Client: How does a nanobody grip a surface that mixes greasy side chains, scattered acids and an exposed strand edge? Grease wants close-fitting nonpolar groups, acids want positive charge, and a strand edge wants backbone hydrogen bonds. The target is a DUF7683 domain-containing protein from Dyadobacter, and these are the two starting sequences.
Target: MKIKRVIFVYDKTNEDLIDEILIDISIESLKSIFTPYEDDPNLIMSYDITEEQTSQLQLFKSIDFDFLNNIYQMECYQE
Starting nanobody: EVQLVESGGGVVQPGGSLRLSCVASRITISRRSMAWYRQTPGNQRDWLATINALGHGVYADSVKGRFTVSRDNAKNTVYLQMNSLRPEDTALYYCRDGYYGYWGQGTLVTVSS

Folding the sequences together gives this model.
């Protein structure tokens, strides 16, 4: 199973998806940033990104987070 | 209060098809991943597929190419299209929301000749 990690960016007001940011990050690094849901050990589900995660995520990609205007979620695709 | 209700299970012959539905109430699924699992007696629930908020599916190797997950956000519903069914697909099928961890009650699929 091959998984690509992506951050979905939503406009907070109208809830439209406005961007997708591919991020090259291992499952081990993701587990250090996010706590997996009990039944989702491989972090396949959606995870909210809050200000708490930003410093660690920026080690892997330079991202200008704007939490006043946007919602960010960690997502994935299968190749 | 929050409910996920699976339906569409039944008895089908090997090689047949079924389409399962999962209707959510009291939560909106439109920006959430949703997942399908199945369970046989005496075993843990097995993850089958997850559909992300844009409708892209991620599949376990055991079902990839045979099962397709989809969503209709206007109806607050996710689907699992199951093709080329085998006796080993006999199980209780559950949906799960990808954020709060709510589960449905399950719908039974029996694949038998």
């Amino acid at each position: 199973m091959k998984i690509k990690r992506v951050i979905f960016v939503y406009d907070k007001t109208n809830e439209d998806l406005i961007d997708e940011i591919l991020i090259d990050i291992s499952i081990e690094s993701l587990k250090s940033i996010f706590t997996p849901y009990e039944d989702d050990p491989n972090l396949i589900m959606s995870y909210d990104i809050t200000e708490e995660q930003t410093s660690q995520l920026q080690l892997f990609k330079s991202i200008d987070f704007d939490f006043l205007n946007n919602i960010y979620q960690m997502e994935c695709y299968q190749e | 209060e929050v409910q996920l209700v699976e339906s569409g299970g039944g008895v089908v012959q090997p090689g047949g098809s079924l389409r399962l539905s999962c209707v959510a109430s009291r939560i909106t699924i439109s920006r959430r991943s949703m997942a399908w699992y199945r369970q046989t007696p005496g075993n843990q629930r097995d993850w089958l597929a997850t559909i992300n908020a844009l409708g892209h599916g991620v599949y376990a190797d055991s079902v990839k190419g045979r099962f397709t997950v989809s969503r209709d956000n206007a109806k607050n519903t996710v689907y699992l299209q199951m093709n080329s069914l085998r006796p080993e697909d006999t199980a209780l099928y559950y949906c799960r929301d990808g954020y709060y961890g709510y589960w449905g009650q399950g719908t039974l699929v029996t694949v038998s000749s």

Consultant: Residues are numbered straight along each chain, not by an antibody scheme. The structures and the binding verdicts alike are computed, not measured, so whether any of these designs really binds is unknown.

In the starting model, the nanobody's first loop, CDR1, places Arg31 by the target's Glu15 in a salt bridge, while Ser33 and Ala35 sit near Met45. CDR2 lays Asn52, Ala53 and Leu54 over Phe8, and Val58 and Tyr59 run beside Gln78. CDR3 brings Arg96 to Met45 and Tyr99 to Asp48. This design is the first reference. Each step is compared with the current reference, which changes only when a variant is predicted to be better.

Client: Start in CDR2, where Thr50 touches Ile44 and Met45. Should tyrosine in place of Thr50 be avoided?

Consultant: Yes, predicted binding drops, so the reference keeps threonine. Tyr50 still touches Ile44 and Met45, and it adds hydrogen bonds to Glu75 and to the backbone of Ser46. Meanwhile Ser33 loses its contact with Met45 and its side-chain bond to the Ser46 backbone, and the Arg31 backbone lets go of Gln73. Perhaps the much larger side chain crowds its neighbors, so that its own new contacts don't pay for theirs.

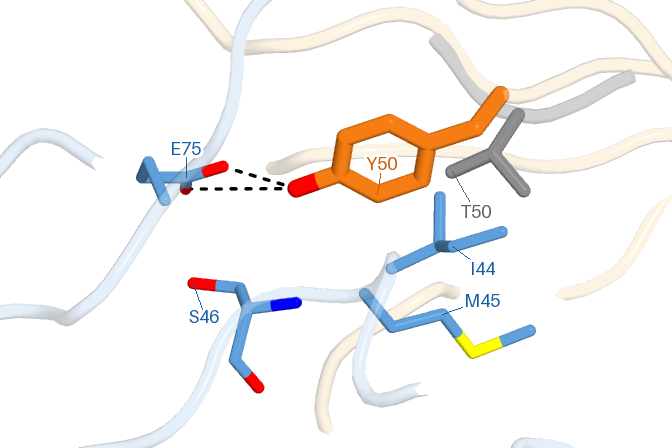
Tyrosine in place of the binder's Thr50, near target residues Ile44, Met45, Ser46 and Glu75; the old side chain is gray, the new one orange and the target's residues blue. Each close-up shows one of several predicted models, with close polar atoms joined by dashes; some don't hold up in repeat predictions, and the text doesn't count them.

Client: Next, three replacements at once: histidine for Arg31 and tryptophan for Ala35 in CDR1, and methionine for Arg96 in CDR3. Does this variant lose affinity for the target?

Consultant: Yes, a large loss of affinity is predicted, and the reference stands. In it, Arg31 pairs with Glu15 and rests against Tyr10, while Ala35 and Arg96 both touch Met45. The model finds no reliable placement for the triple variant, so there are no new contacts to compare. Weaker positive charge near Glu15 and a bulky ring in place of a methyl group are both plausible causes, but the step can't separate them.

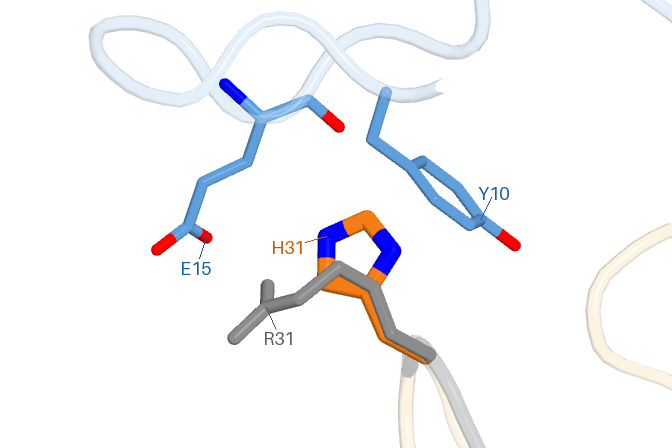
Histidine in place of the binder's Arg31, laid onto the earlier design's pose, near target residues Tyr10 and Glu15.

Client: Take CDR3 alone, then. Is there any binding benefit from lysine in place of Arg96?

Consultant: Yes, a predicted benefit, and lysine joins the reference. Arg96 lay against Met45; Lys96 instead hydrogen-bonds to the backbone of Glu38. The positive charge is kept in an area that also holds Asp39, which may be why the exchange is tolerated. The contacts don't account for the gain, though: in the new model Asn52 and Ala53 lose their hold on Phe8, and Asn52 loses its bond to the Cys76 backbone.

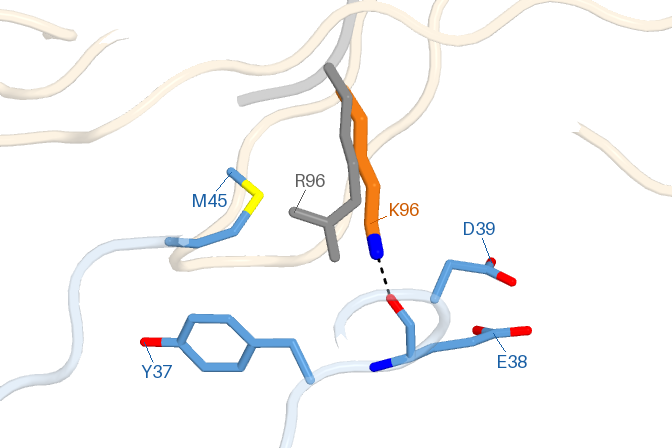
Lysine in place of the binder's Arg96, with target residues Tyr37, Glu38, Asp39 and Met45.

Client: Ser33 in CDR1 touches Met45 and Ser46, and its side chain bonds to the Ser46 backbone. What's the binding verdict on alanine in place of Ser33?

Consultant: Favorable: stronger binding is predicted, and alanine is carried forward. The side-chain hydrogen bond goes, but residue 33 still reaches Ser46 through its own backbone and still touches Met45. Asn52 regains Phe8 and the Cys76 backbone, and the binder's Tyr37 settles on Met45, although the Arg31 backbone loses Gln73. A small nonpolar side chain probably suits the space beside Met45 better than a hydroxyl does.

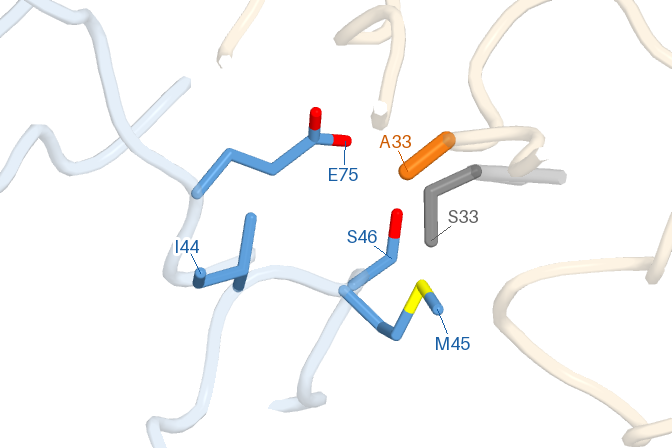
Alanine in place of the binder's Ser33, near target residues Ile44, Met45, Ser46 and Glu75.

Client: Leu54 in CDR2 lies over Phe8, Leu17 and Glu20. Does proline in place of Leu54 reduce the binder's affinity for the target?

Consultant: Yes, it reduces it greatly by prediction, so leucine stays in the reference. The contact list changes little: Pro54 still touches Phe8 and Leu17, Glu20 is lost, and the binder's Tyr37 comes away from Met45. That is thin evidence for so large a drop. Proline's rigid backbone may force the loop into a less suitable shape, but the contacts don't show this directly.

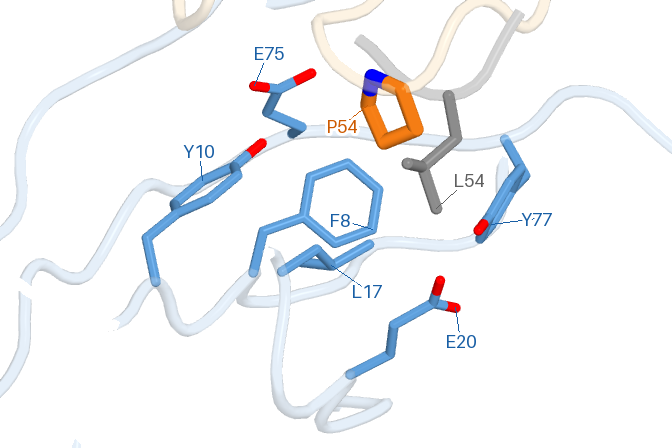
Proline in place of the binder's Leu54, with target residues Phe8, Tyr10, Leu17, Glu20, Glu75 and Tyr77.

Client: Gly98 in CDR3 has no side chain, and its backbone pairs with the backbone of Ser46. Should aspartate in place of Gly98 be avoided?

Consultant: Yes, predicted binding drops sharply, and glycine remains. Asp98 touches Met45 and forms side-chain hydrogen bonds to Ser46, but the backbone-to-backbone bond is gone. Asn52 also loses Phe8, the Ala53 backbone loses Glu75, and the binder's Tyr37 loses Met45. The likely reading is that a side chain here disturbs a close backbone approach, and that new polar bonds don't make up for it.

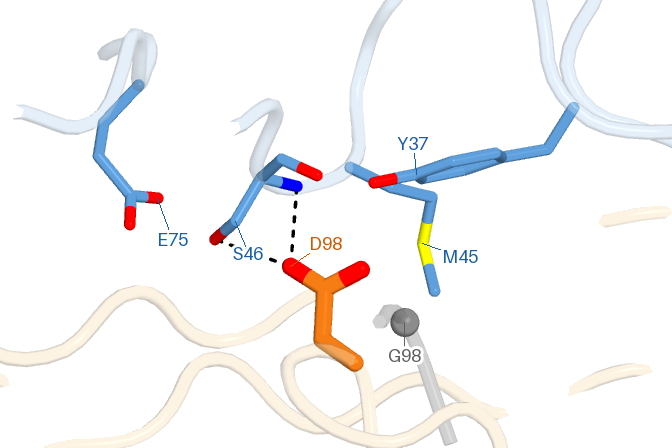
Aspartate in place of the binder's Gly98, near target residues Tyr37, Met45, Ser46 and Glu75.

Client: Another triple: histidine for Arg32 in CDR1, with arginine for Gly57 and serine for Tyr59 in CDR2. Does this variant lose affinity for the target?

Consultant: Yes, some affinity is predicted to be lost, and the reference is unchanged. Arg32 made only marginal contact with Ser46 and Glu75, and His32 keeps just a trace of the first. Arg57 gains a backbone-to-backbone bond with Gln78, and residue 59 keeps its own backbone bond there. Val58 even gains Ile3 and Cys76, while the Ala53 backbone loses Glu75. These contacts don't explain the drop, and no single replacement can be blamed.

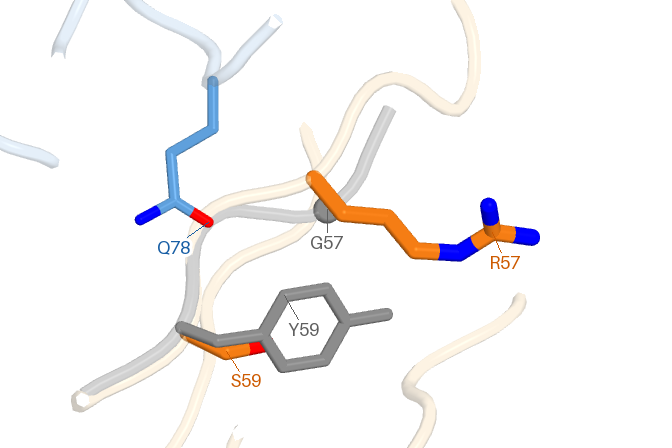
Serine in place of the binder's Tyr59 and arginine in place of Gly57, with target residue Gln78.

Client: Asn52 touches Phe8, and its side chain bonds to the Cys76 backbone. Is there any binding benefit from methionine in place of Asn52 together with alanine in place of Gly98?

Consultant: None. It's a serious liability by prediction, so both original residues stay. The model gives no dependable placement, which leaves no new contacts to read. Methionine can't supply asparagine's polar bond to the Cys76 backbone, and that may contribute. But Gly98 changes in the same step, so the loss can't be assigned to either position.

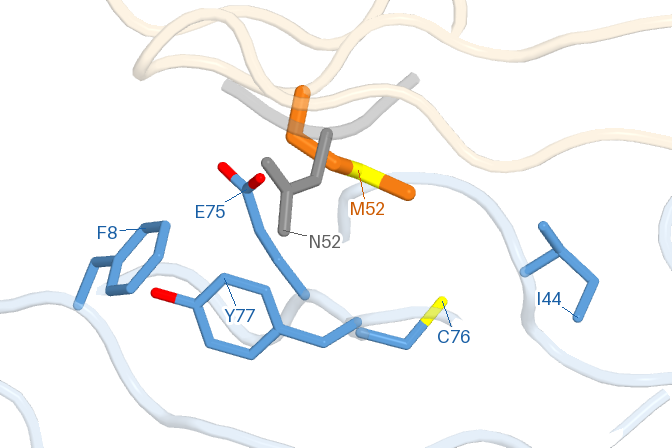
Methionine in place of the binder's Asn52, near target residues Phe8, Ile44, Glu75, Cys76 and Tyr77.

Client: What's the binding verdict on serine in place of Arg32, asparagine in place of Tyr59 and phenylalanine in place of Gly98, all together?

Consultant: Unfavorable: much weaker binding is predicted, and the reference holds. Before the change, Arg32 is only at the fringe of the interface, the Tyr59 backbone bonds to Gln78, and the Gly98 backbone pairs with Ser46. Afterwards the binder can't be placed with confidence. A large aromatic ring where glycine sits close to the target is a reasonable suspect, though the other two replacements may share the blame.

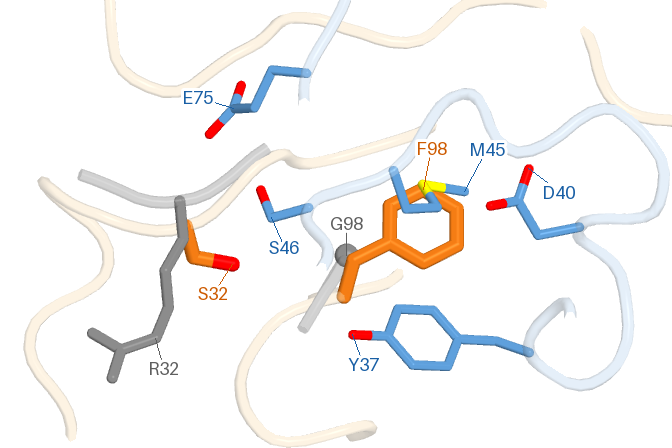
Phenylalanine in place of the binder's Gly98 and serine in place of Arg32, laid onto the earlier design's pose, with target residues Tyr37, Asp40, Met45, Ser46 and Glu75.

Client: Tyr99, next door, touches Ser46 and Asp48 and hydrogen-bonds to Asp48. Does valine in place of Tyr99 reduce the binder's affinity for the target?

Consultant: Yes, it reduces it by a wide margin, according to the prediction, and tyrosine stays. Val99 only grazes the target's Tyr37 and Ser46, and the bond to Asp48 disappears. Nearby, Gly98 loses its backbone pairing with Ser46 and the binder's Tyr37 loses Met45; Thr50 picking up Met45 is small compensation. Valine has neither the reach nor the hydroxyl of tyrosine, which probably explains much of the loss.

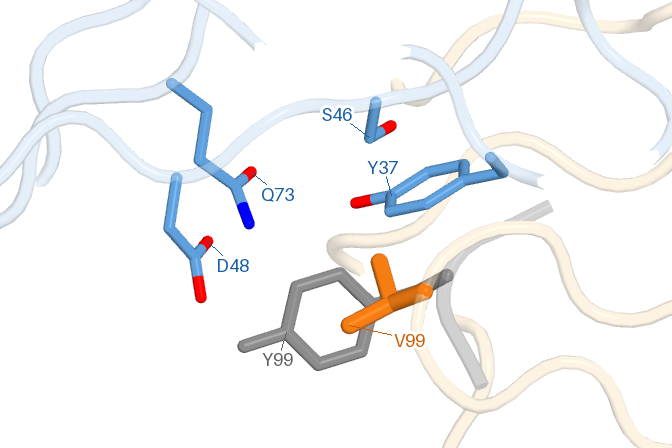
Valine in place of the binder's Tyr99, near target residues Tyr37, Ser46, Asp48 and Gln73.

Client: Back to CDR1, with a partner in CDR2. Should asparagine in place of Arg31, combined with tyrosine in place of Gly57, be avoided?

Consultant: Yes, predicted binding drops heavily, and the reference keeps arginine and glycine. The whole binder shifts on the target. Asn31 now meets Asp16 and pairs its backbone with Leu17, but the salt bridge to Glu15 and the contact with Tyr10 are gone. Tyr57 finds no lasting contact, and Ala33 leaves Met45. Losing arginine's charge beside an acid probably hurts, though Tyr57 may be what moves the binder.

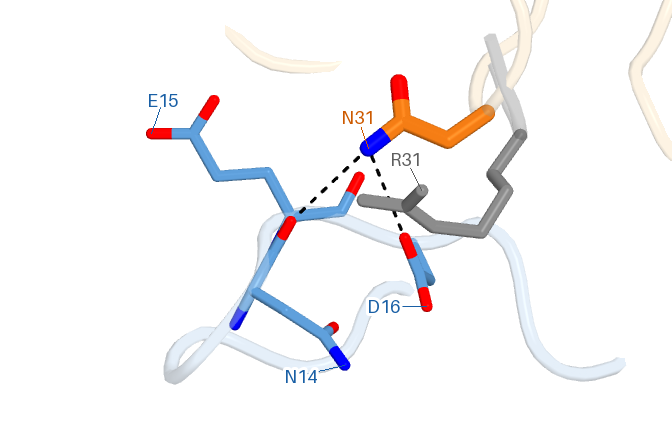
Asparagine in place of the binder's Arg31, with the old binder laid onto the new pose, near target residues Asn14, Glu15 and Asp16.

Client: Now lysine for Ser30 and histidine for Arg32 in CDR1, with arginine for His56 in CDR2. Does this variant lose affinity for the target?

Consultant: No, it gains affinity by prediction, and all three replacements enter the reference. Ser30 had no steady contact; Lys30 reaches Glu15 and hydrogen-bonds to its backbone. Arg31 adds Ile71 and a hydrogen bond to Gln73. Arg56 rests on Tyr77 as His56 did, and His32 stays marginal. The binder's Tyr37 and Trp47 lose Asp39 and Met1. Extra positive charge near Glu15 and Asp16 is a likely help, but the three changes arrive together.

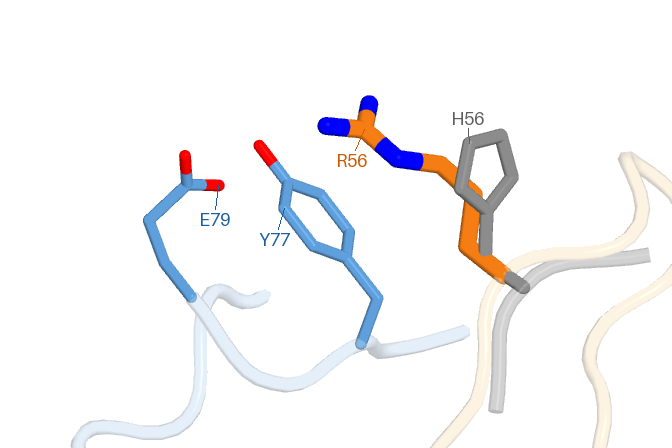
Arginine in place of the binder's His56, with target residues Tyr77 and Glu79.

Client: Is there any binding benefit from histidine in place of Tyr99?

Consultant: None. It's a predicted liability, so Tyr99 remains. His99 still touches Ser46, but it trades the hydrogen bond to Asp48 for one to Gln73. Lys30 also loses its bond to the Glu15 backbone, and Arg31 loses Ile71. An aromatic ring alone doesn't seem to be enough here; the longer, hydroxyl-tipped tyrosine is probably better suited to Asp48.

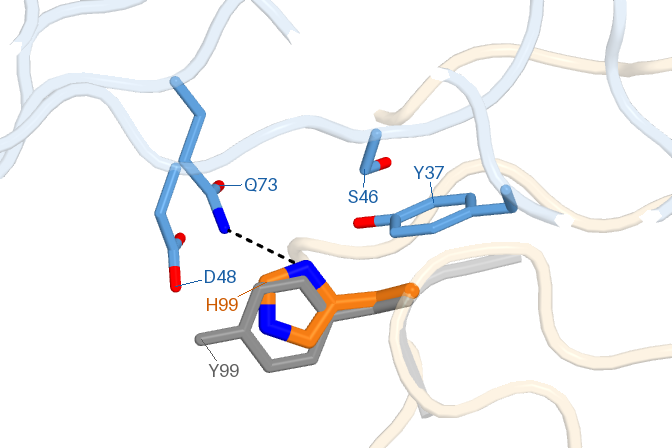
Histidine in place of the binder's Tyr99, near target residues Tyr37, Ser46, Asp48 and Gln73.

Client: Val58 in CDR2 lies against Ile3, Tyr77 and Gln78. What's the binding verdict on serine in place of Val58?

Consultant: Unfavorable: weaker binding is predicted, and valine stays. Ser58 gains a side-chain hydrogen bond to the Gln78 backbone and keeps touching Gln78, but it gives up Ile3 and Tyr77. Gly57 loses its backbone pairing with Gln78, and Leu54 loses Glu20. The simplest inference is that this spot rewards a nonpolar side chain more than one extra polar bond.

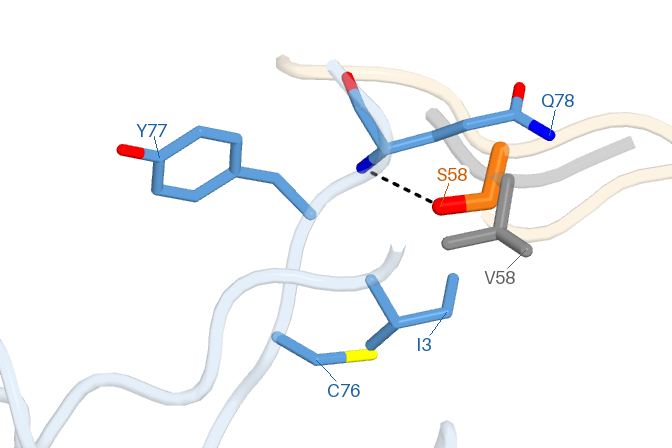
Serine in place of the binder's Val58, with target residues Ile3, Cys76, Tyr77 and Gln78.

Client: Does the combination of leucine for Arg31, isoleucine for Thr50 and tyrosine for Gly98 reduce the binder's affinity for the target?

Consultant: Yes, it reduces it severely in the prediction, and none of the three is kept. The reference has Arg31 paired with Glu15 and bonded to Gln73, Thr50 against Ile44, and the Gly98 backbone bonded to Ser46. The variant has no trustworthy placement. Leucine can't form a salt bridge with Glu15, which may matter, but the added bulk at position 98 is an equally good suspect.

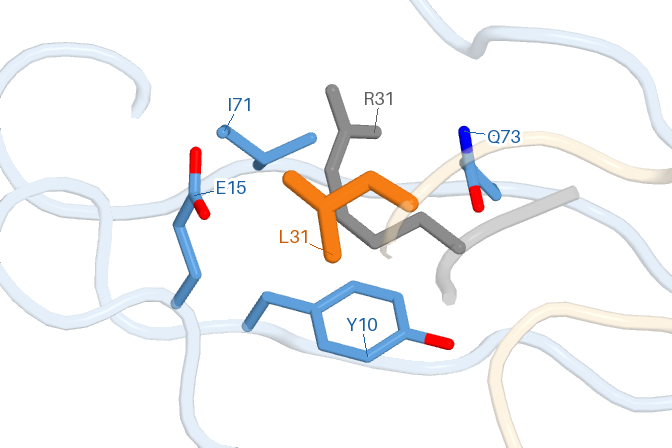
Leucine in place of the binder's Arg31, near target residues Tyr10, Glu15, Ile71 and Gln73.

Client: Ala53 in CDR2 is small and sits against Phe8. Should asparagine in place of Ala53 be avoided?

Consultant: Yes, predicted binding drops, and alanine is retained. On paper Asn53 looks generous: it keeps Phe8 and adds hydrogen bonds to Tyr10, Gln73 and Glu75. The cost appears in CDR1, where Arg31 loses its packing on Glu15 and Ile71, and Lys30 loses its bond to the Glu15 backbone. Perhaps the larger polar side chain disturbs that neighboring cluster.

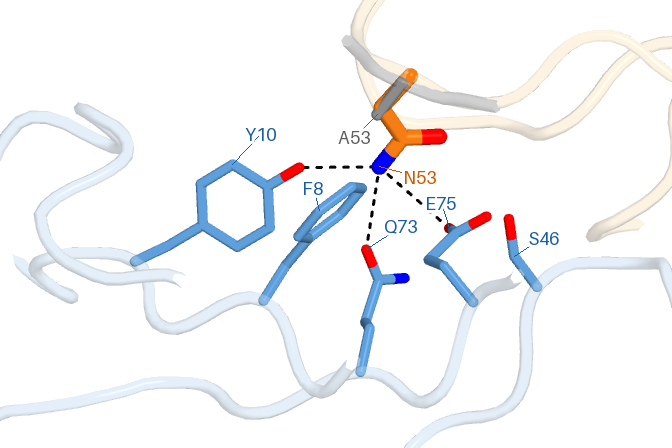
Asparagine in place of the binder's Ala53, with target residues Phe8, Tyr10, Ser46, Gln73 and Glu75.

Client: Does the variant with histidine for Arg31, phenylalanine for Ala33 and tyrosine for Gly57 lose affinity for the target?

Consultant: Yes, a great deal of affinity is predicted to be lost, and the reference stays put. It has Arg31 at Glu15, Ala33 beside Met45 and Ser46, and the Gly57 backbone paired with Gln78. No confident placement emerges for the variant. Phenylalanine is far larger than the alanine it replaces, so crowding near Met45 is plausible, but the effects of the three can't be untangled.

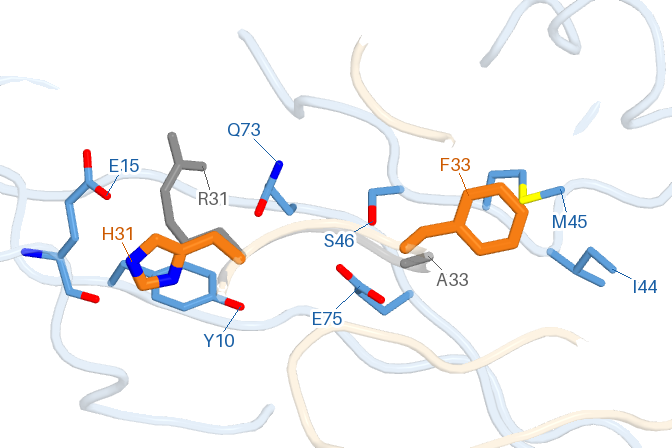
Histidine in place of the binder's Arg31 and phenylalanine in place of Ala33, laid onto the earlier design's pose, near target residues Tyr10, Glu15, Ile44, Met45, Ser46, Gln73 and Glu75.

Client: Arg56 lies on Tyr77. Is there any binding benefit from glycine in place of Arg56?

Consultant: No benefit, no harm: the prediction is about level, so the reference keeps arginine. Gly56 merely brushes Cys76 and Tyr77. Lys30 loses its bond to the Glu15 backbone and Arg31 loses Ile71, yet the verdict hardly moves. The arginine side chain therefore seems to contribute little, which hints that it wasn't the main source of the gain when it arrived with Lys30 and His32.

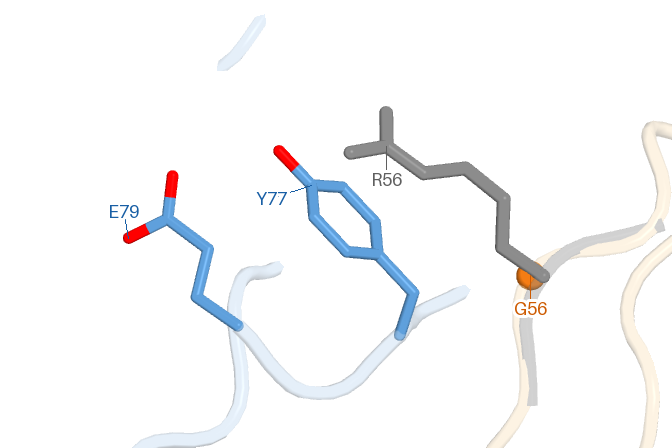
Glycine in place of the binder's Arg56, with target residues Tyr77 and Glu79.

Client: What's the binding verdict on glycine in place of Leu54 together with proline in place of Gly57?

Consultant: Favorable: stronger binding is predicted, and both replacements are carried forward. Gly54 gives up Leu17 and Glu20 and only skims Phe8, while Pro57 keeps the backbone pairing with Gln78. Arg31 gains contact with Gln73. Leucine's packing evidently isn't essential, and proline may help by stiffening the loop in a shape that already fits. The pair was tried only together, so the credit stays shared.

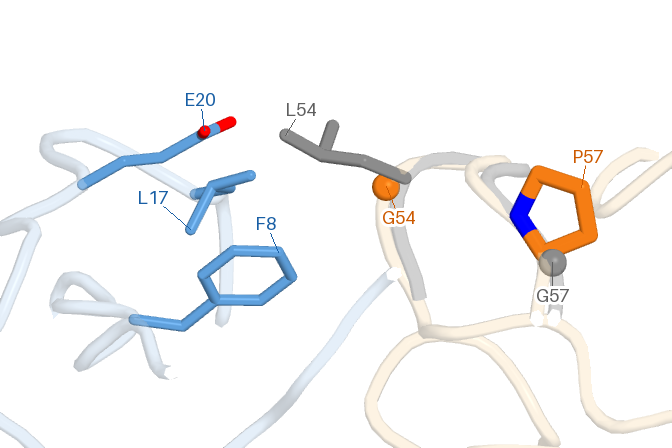
Glycine in place of the binder's Leu54 and proline in place of Gly57, near target residues Phe8, Leu17 and Glu20.

Client: Which sequence is the overall best, and how does it compare with the start?

Consultant: It is the reference as it now stands, with Lys30, His32, Ala33, Gly54, Arg56, Pro57 and Lys96. It is predicted to be far better than the starting design, and its modeled interface is confident. Lys30 now forms a salt bridge with Asp16, and Lys96 forms one with Asp39.
Final nanobody: EVQLVESGGGVVQPGGSLRLSCVASRITIKRHAMAWYRQTPGNQRDWLATINAGGRPVYADSVKGRFTVSRDNAKNTVYLQMNSLRPEDTALYYCKDGYYGYWGQGTLVTVSS

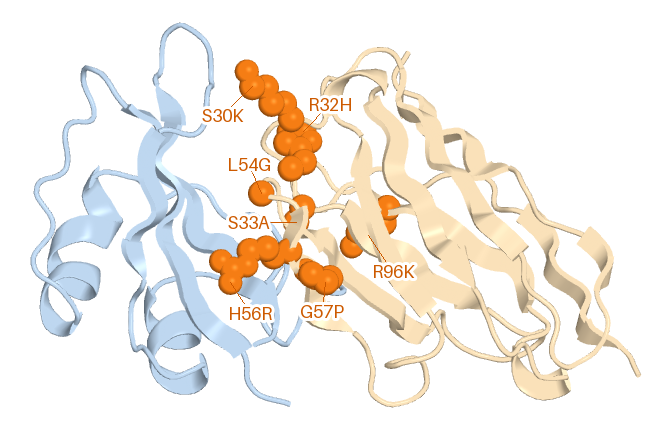
The whole final complex, with the target in pale blue, the binder in pale orange and the side chains that differ from the start as orange spheres.

Client: So what does this target want from a binder?

Consultant: The predictions favor positive charge at the acids. Arg31 serves Glu15, and every variant that replaced it fell far behind, though always alongside other changes. Lysine suits position 96, near Asp39, and Lys30 probably helps by Glu15 and Asp16.

Around Met45, they favor small side chains: alanine beats serine at 33, and threonine beats tyrosine at 50. Larger groups at 33 and 35 appeared only in failing combinations.

CDR3 needs glycine at 98, where the backbone meets Ser46. Aspartate alone was much worse, and every other replacement there fell in a poor combination. Tyrosine at 99 reaches Asp48 better than valine or histidine.

In CDR2, keep valine at 58 against Ile3 and Tyr77, and small alanine at 53 over Phe8. Asn52 bonds to the Cys76 backbone and is probably worth keeping, though it was never tested alone. Avoid proline at 54; glycine there, paired with proline at 57, is favored. Position 56 looks permissive.

Above all, don't judge a replacement by its own new hydrogen bonds. Tyrosine at 50, asparagine at 53 and aspartate at 98 all gained some, and all were predicted to bind less well as contacts elsewhere gave way.